Researcher: How does a small protein grip a surface that mixes oily side chains with polar backbone, whose hydrogen bonds to water must be replaced once it is buried? That is the problem at this site on an adenylate/guanylate cyclase domain-containing protein from Bradyrhizobium.

The target: MTEQRVQRRLAAILAADVVGYSALMQRAEEATYAEFERLKRELIEPSLSRHEGRLIKTTGDGALAEFASPLAAMRCAVEIQDHLAEGSGPFKLRIGLNLGEVIVRVCPERLPWIA

The starting 77-residue minibinder: MKQEMRVEDGIVYLFLGEYKLMKVDAKYFSKEMIEKNKSLFDIFITFAKSSETVEDPKIIEDVKEAFSVLMDKIKAN

Computed backbone of the complex, before any changes:
Amino acid sequence: MTEQRVQRRLAAILAADVVGYSALMQRAEEATYAEFERLKRELIEPSLSRHEGRLIKTTGDGALAEFASPLAAMRCAVEIQDHLAEGSGPFKLRIGLNLGEVIVRVCPERLPWIA
Amino acid sequence: MKQEMRVEDGIVYLFLGEYKLMKVDAKYFSKEMIEKNKSLFDIFITFAKSSETVEDPKIIEDVKEAFSVLMDKIKAN
Repeated sequence: MTEQRVQRRLAAILAADVVGYSALMQRAEEATYAEFERLKRELIEPSLSRHEGRLIKTTGDGALAEFASPLAAMRCAVEIQDHLAEGSGPFKLRIGLNLGEVIVRVCPERLPWIA
Repeated sequence: MKQEMRVEDGIVYLFLGEYKLMKVDAKYFSKEMIEKNKSLFDIFITFAKSSETVEDPKIIEDVKEAFSVLMDKIKAN
């Protein structure tokens, strides 16, 4: 009942992906790749850092990040979308926020992933 | 699950599948306003669905404040 084998805590998971990425790649592959890499480096990663988000992974068209605070995650998500709405860049992002439990424990082989 | 919006008796309802997520006074959220803020409503729907099972009072307060941040931004736009 009071065992300390596994600690669970709630985390907010931010999932972002580029709307229509496949079509953009088909029209201009190199430019699309370079622009998304720039978006990750210049908008997404700095915004995660400001709001204490931890980047879990990136994919070709998306990114996953974890936050300990739902409020911080929401402020981050709104900030990213607000910046994109003001800019003239080629990308629109779809952002979702999901609350989930994360297993936090000293475990040599693995950490849980939320996809 | 399919995101859906319905208007009943001057109130806008947002759904995820069969679940009614929220109701807002239609005078503050026209169809045009919702379409203008689609990216923010996408955040709302995923967040609301995943937050419905939160039971910890400290987390619930954080969640409520997060909803306030989002709704304030939608209203300001």

Modeller: Every structure and binding effect we discuss is computed; none is measured.

Researcher: Residues are the binder's unless we call them the target's. Leu40 touches target Gln81, Ile59 target Leu10, and Val69 target Met74 and Arg75. Judge p.Leu40Phe/p.Ile59Phe/p.Val69Ile: does predicted binding drop?

Modeller: Yes, sharply. Phe40 adds target Val78, Phe59 moves to target Pro70 and Leu99, and Ile69 loses target Met74. The binder shifts, perhaps to fit the bulk, breaking hydrogen bonds to target Leu97 and Ser69.

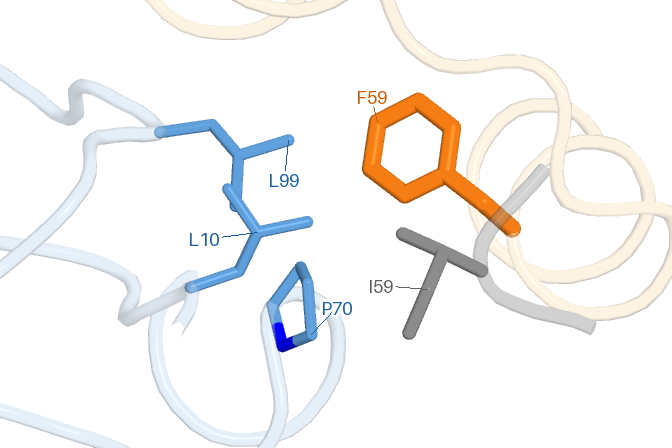
p.Ile59Phe, with the old side chain gray, the new one orange, and target Leu10, Pro70 and Leu99 blue. Dashes in these pictures mark polar contacts in a single prediction; a bond that most other predictions lack is treated as absent in the text.

Researcher: Leu40 meets target Gln81, and Ala66 target Leu71 and Met74. Phe47 nestles among target Pro70, Met74, Leu97 and Leu99. Is the predicted effect of p.Leu40His/p.Phe47Tyr/p.Ala66Glu on affinity positive, negative, or null?

Modeller: Strongly negative. No reliable binding arrangement emerges, possibly because polar groups enter an oily patch.

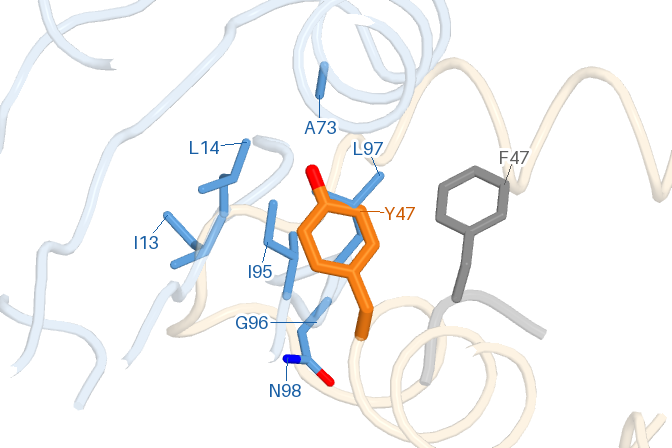
p.Phe47Tyr overlaid on the earlier pose, near target Ala73, Ile95 and Leu97.

Researcher: Val7 has no stable contact, Ser39 touches target Gln81, and Asp62 hydrogen-bonds to target Ser69 and the target's Leu71 backbone. I need a design at least as good as the running best. Does p.Val7Glu/p.Ser39Gly/p.Asp62Glu clear that bar?

Modeller: Yes, it is predicted to surpass it, and all three carry forward. Glu62 keeps both bonds and also rests against target Ser69. Gly39 only grazes target Gln81, and Glu7 stays unengaged. Glutamate's reach may help, but no substitution is isolated.

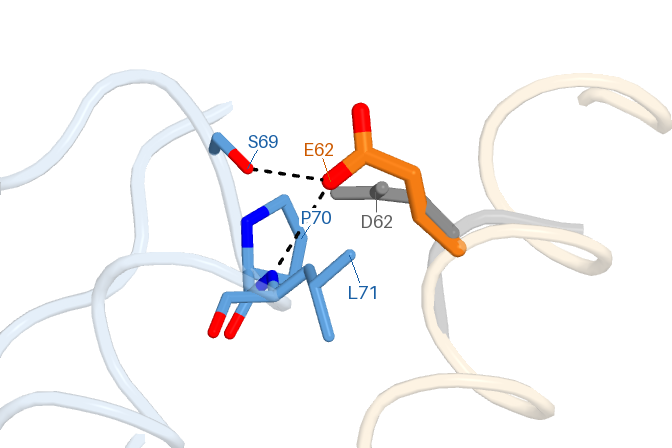
p.Asp62Glu beside target Ser69, Pro70 and Leu71.

Researcher: Ser50 bonds to the backbone of target Leu99, a residue Val63 grazes, while Leu70 meets target Met74. How would p.Ser50Arg/p.Val63Leu/p.Leu70Phe change the modelled interaction?

Modeller: It would weaken it greatly. Leu63 and Phe70 meet those same partners, but Arg50 trades the backbone bond for one to target Asn98, possibly a poor exchange.

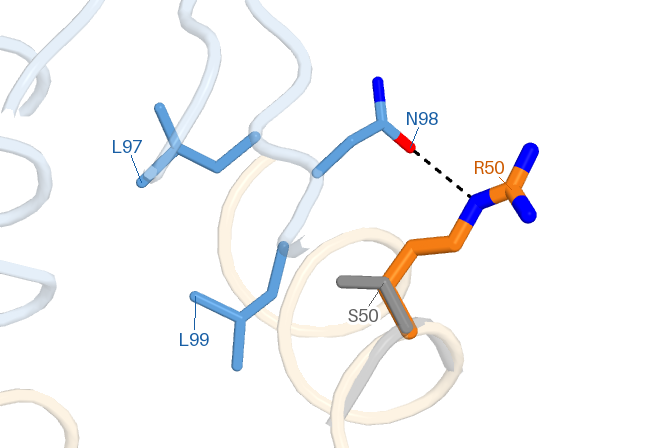
p.Ser50Arg beside target Leu97, Asn98 and Leu99.

Researcher: Glu62 bonds to target Ser69 and Leu71; Ala66 and Leu70 cover target Met74. Does predicted binding drop with p.Glu62Gln/p.Ala66Glu/p.Leu70Tyr?

Modeller: Yes, steeply, leaving no dependable pose. Both designs with Glu66 behave this way, suggesting that charge fits badly against target Leu71 and Met74.

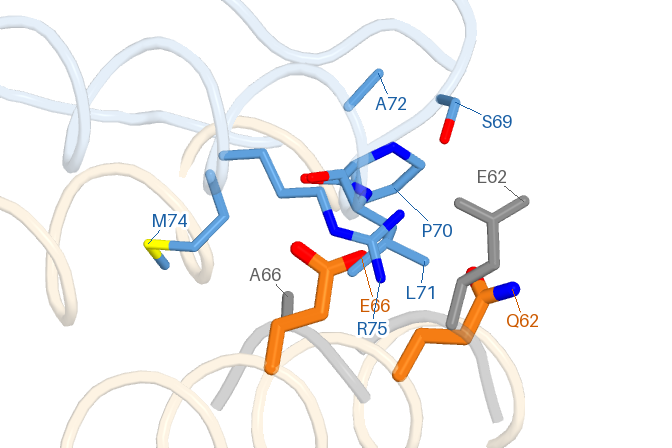
p.Glu62Gln/p.Ala66Glu superimposed on the earlier pose, near target Ser69, Leu71 and Met74.

Researcher: Met1 and Lys20 lack lasting contacts, and Ser51 brushes target Leu99. Is the predicted effect of p.Met1Pro/p.Lys20Leu/p.Ser51Val positive, negative, or null?

Modeller: Positive, making this the running best. Val51 packs against target Leu99, plausibly burying more nonpolar surface. Pro1 and Leu20 do not engage the target, though they could contribute indirectly.

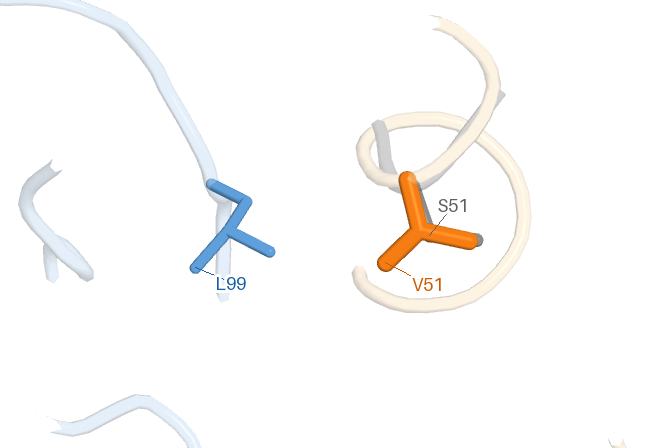
p.Ser51Val beside target Leu99.

Researcher: Ser50 and Glu62 bond to the target backbone, and Ala66 lies against target Leu71 and Met74. Does p.Ser50Gln/p.Glu62Gln/p.Ala66Asn at least match the running best?

Modeller: No, predicted binding falls far short. The binder shifts and all three positions disengage. Disturbing both contacting helices together may remove too much support.

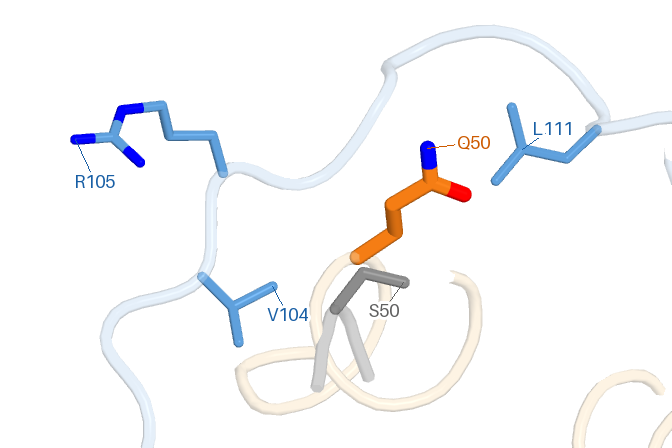
p.Ser50Gln, with the old binder overlaid on the new pose, near target Val104, Arg105 and Leu111.

Researcher: Gly39 skims target Gln81, Thr46 bonds to the target's Leu97 backbone, and Val51 meets target Leu99. How would p.Gly39Pro/p.Thr46Ser/p.Val51Ile change predicted binding?

Modeller: It likely wouldn't, so the running best stays. Pro39 rests on target Gln81, Ile51 retains the packing, and Ser46 keeps the bond, presumably through its hydroxyl.

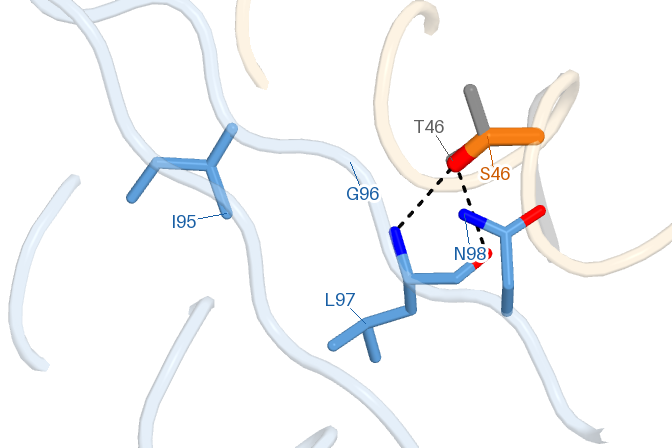
p.Thr46Ser beside target Gly96 and Leu97.

Researcher: Ile43 sits among target Met74, Ala77, Ile95 and Leu97. Val51 touches target Leu99, and Glu62 target Ser69 through Leu71. Judge p.Ile43Glu/p.Val51Ile/p.Glu62Ser: does computed binding drop?

Modeller: Yes, heavily, and no convincing complex forms. Burying a carboxylate in the greasy pocket around position 43 is a likely cost, though Ser62 may share the blame.

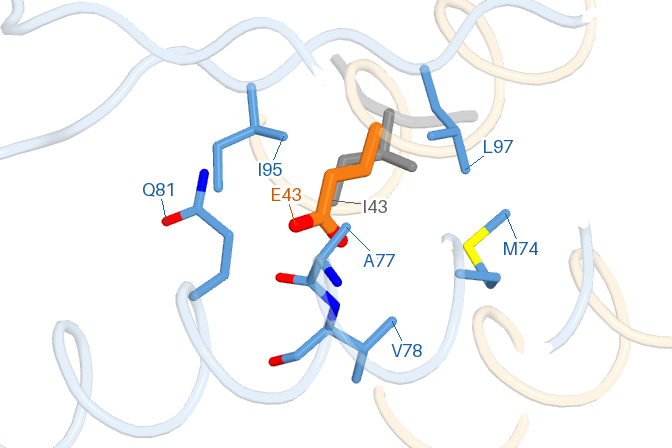
p.Ile43Glu overlaid on the earlier pose, among target Met74, Ala77, Ile95 and Leu97.

Researcher: Phe47 fills its nonpolar patch, while Glu62 and Glu65 both contact target Leu71. Is the expected effect of p.Phe47Tyr/p.Glu62Arg/p.Glu65Leu positive, negative, or null?

Modeller: Very negative. In a shifted pose, Tyr47 loses target Pro70 and Leu99, Arg62 makes neither of glutamate's hydrogen bonds, and Leu65 hardly reaches target Leu71. Both the added hydroxyl and the reversed charge are suspects.

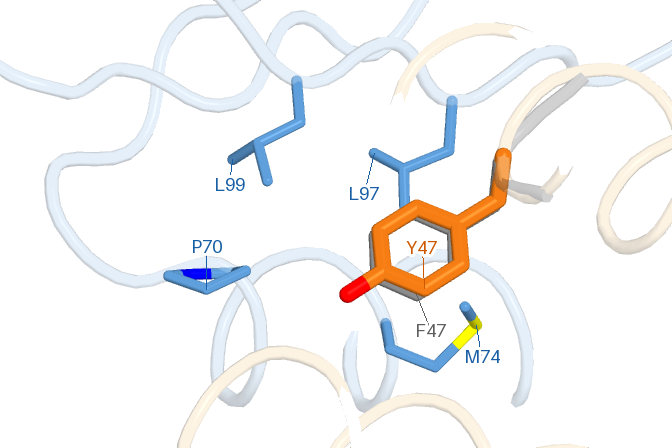
p.Phe47Tyr with target Pro70, Met74, Leu97 and Leu99.

Researcher: Asp42 grazes target Arg94 and Ile95, Thr46 bonds to target Leu97, and Met71 has no regular partner. Does p.Asp42Ile/p.Thr46Ser/p.Met71Leu clear the bar?

Modeller: No, it is predicted to fall far short. Ile42 meets target Arg94, Ser46 keeps its bond, and binder Leu71 stays unengaged, but Glu62 loses its bond to the target backbone. Since Ser46 is tolerated earlier, the other two look likelier causes, though the contacts leave the mechanism unclear.

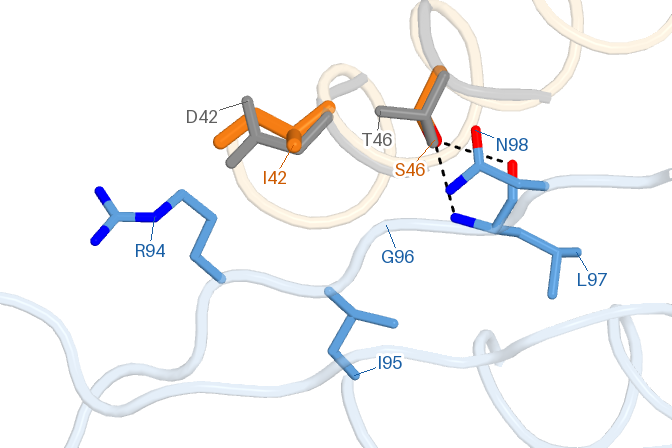
p.Asp42Ile/p.Thr46Ser along target Arg94 through Asn98.

Researcher: Val51 leans on target Leu99, which Val54 brushes, and Glu65 lies on target Leu71. How would p.Val51Ala/p.Val54Ala/p.Glu65Gln change the modelled interaction?

Modeller: Hardly at all, and none is kept. Gln65 retains its contact, while both alanines only skim target Leu99. Neither the charge at 65 nor the packing at 51 seems essential.

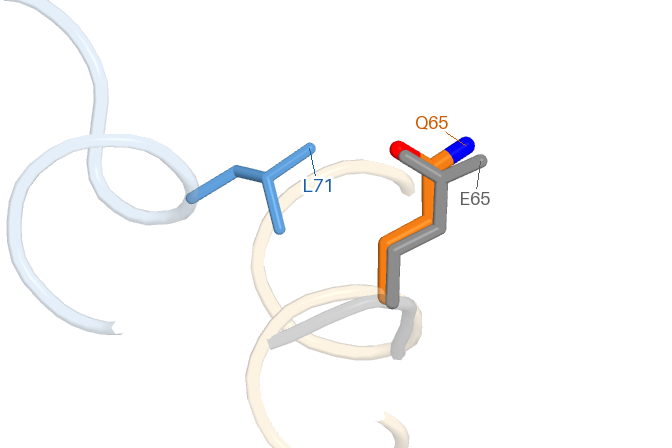
p.Glu65Gln beside target Leu71.

Researcher: Ser50 and Glu62 bond to the target backbone, and Leu70 touches target Met74. Does predicted binding drop with p.Ser50Gln/p.Glu62Ala/p.Leu70Val?

Modeller: Yes, it drops. Gln50 keeps its bond and adds one to target Asn98, and Val70 gains target Val78. However, Ala62 loses both hydrogen bonds, and Phe47 loses its backbone bond to target Leu97. These losses probably outweigh the gains.

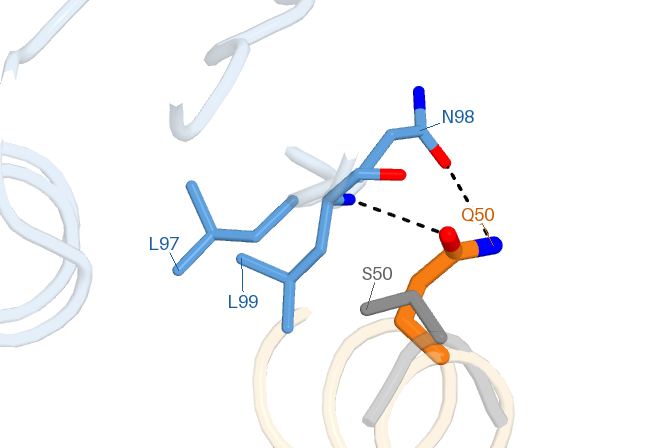
p.Ser50Gln beside target Leu97, Asn98 and Leu99.

Researcher: Ile43, Phe47 and Val69 all surround target Met74. Is the computed effect of p.Ile43Met/p.Phe47Ile/p.Val69Tyr positive, negative, or null?

Modeller: Strongly negative, with no trustworthy pose. The replacements remain largely hydrophobic, so shape probably matters as well as oiliness.

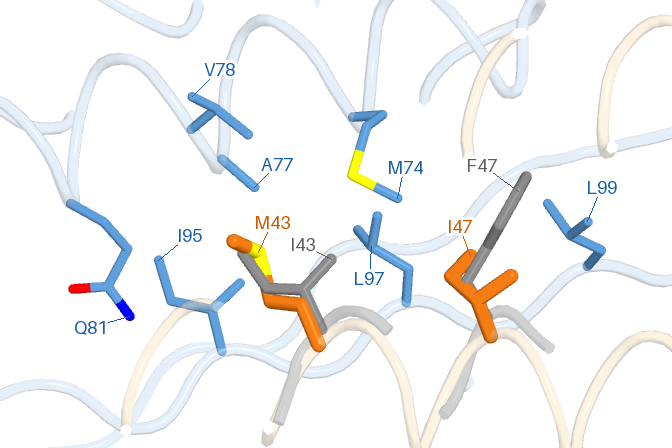
p.Ile43Met/p.Phe47Ile near target Met74, Ile95, Leu97 and Leu99.

Researcher: Thr46 touches target Gly96 and bonds to target Leu97; Lys49 and Ser68 lack stable contacts. Does p.Thr46Ser/p.Lys49Glu/p.Ser68Lys measure up to the running best?

Modeller: Yes, it matches it in prediction, without replacing it. Ser46 preserves both contacts, and the altered charges stay clear of the target, which may explain their tolerance.

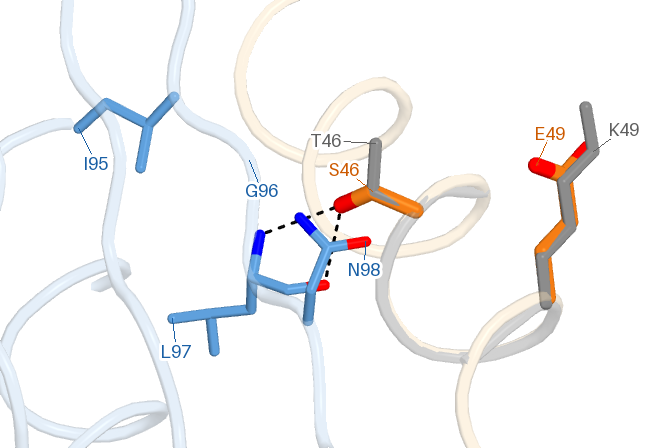
p.Thr46Ser/p.Lys49Glu with target Ile95 through Asn98.

Researcher: Lys31 has no lasting contact, Gly39 skims target Gln81, and Glu62 bonds to target Ser69 and Leu71. How would p.Lys31Glu/p.Gly39Ser/p.Glu62Asp change predicted binding?

Modeller: It likely wouldn't, so nothing carries forward. Glu31 stays unengaged and Asp62 makes only glancing contacts. Ser39 packs against target Gln81 and Thr53 gains a bond to the target's Leu99 backbone, perhaps compensating. Restoring these two starting residues costs little here, which cautions against crediting Glu62 alone for the earlier gain.

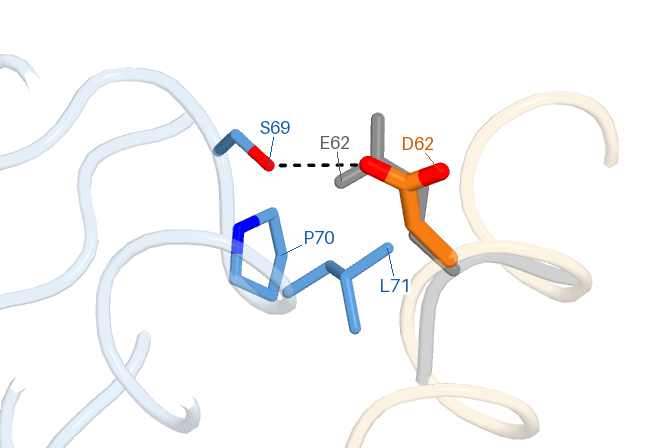
p.Glu62Asp beside target Ser69, Pro70 and Leu71.

Researcher: Thr46 and Glu62 bond to the target backbone, and Val69 touches target Met74 and Arg75. Judge p.Thr46Ile/p.Glu62Arg/p.Val69Gln: does expected binding drop?

Modeller: Yes, severely, and the binder cannot be placed reliably. Losing the hydroxyl at 46, reversing the charge at 62 and making 69 polar could each contribute.

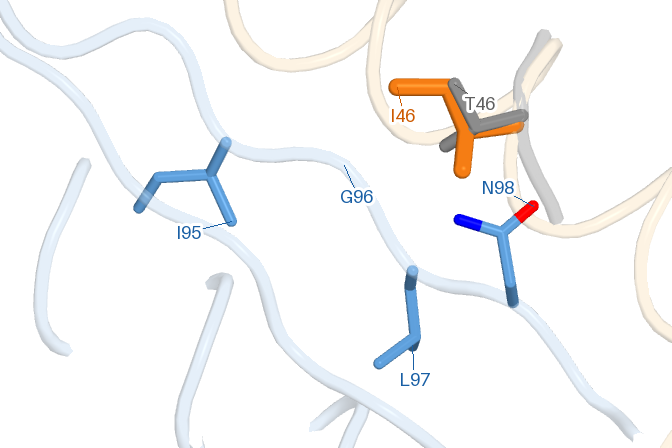
p.Thr46Ile overlaid on the earlier pose, beside target Gly96 and Leu97.

Researcher: Which design is best overall?

Modeller: The one carrying p.Met1Pro/p.Val7Glu/p.Lys20Leu/p.Ser39Gly/p.Ser51Val/p.Asp62Glu. It is predicted to bind far better than the start, with a confidently modelled interface.

Its sequence: PKQEMREEDGIVYLFLGEYLLMKVDAKYFSKEMIEKNKGLFDIFITFAKSVETVEDPKIIEEVKEAFSVLMDKIKAN

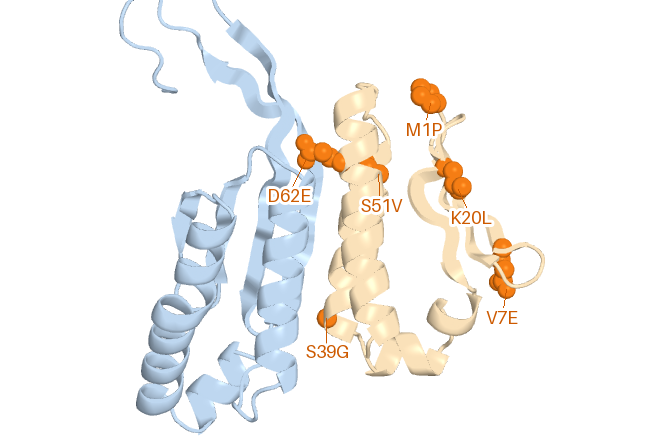
The final complex, with the target pale blue, the binder pale orange and the substituted side chains as orange spheres.

Researcher: What does this target want from a binder?

Modeller: The predictions favor two helices presenting a closely fitted nonpolar face to target Met74 and its neighbours: branched Ile43, aromatic Phe47, small Ala66, and aliphatic Val69 and Leu70. Around it they favor hydrogen bonds to the target backbone, from threonine or serine at 46, the Phe47 backbone, and Ser50. Position 62 appears to suit an acid, facing the start of the target helix at Pro70. Lys73 forms a salt bridge with target Asp82, though no substitution tests it.

Positions 39 and 51 accept variety, and 65 tolerates glutamine. Because the substitutions come in groups, individual blame remains an inference, but the predictions argue against charge at 43, larger polar residues at 66, tyrosine at 47, arginine at 50 or 62, and reshaping several central hydrophobic residues at once.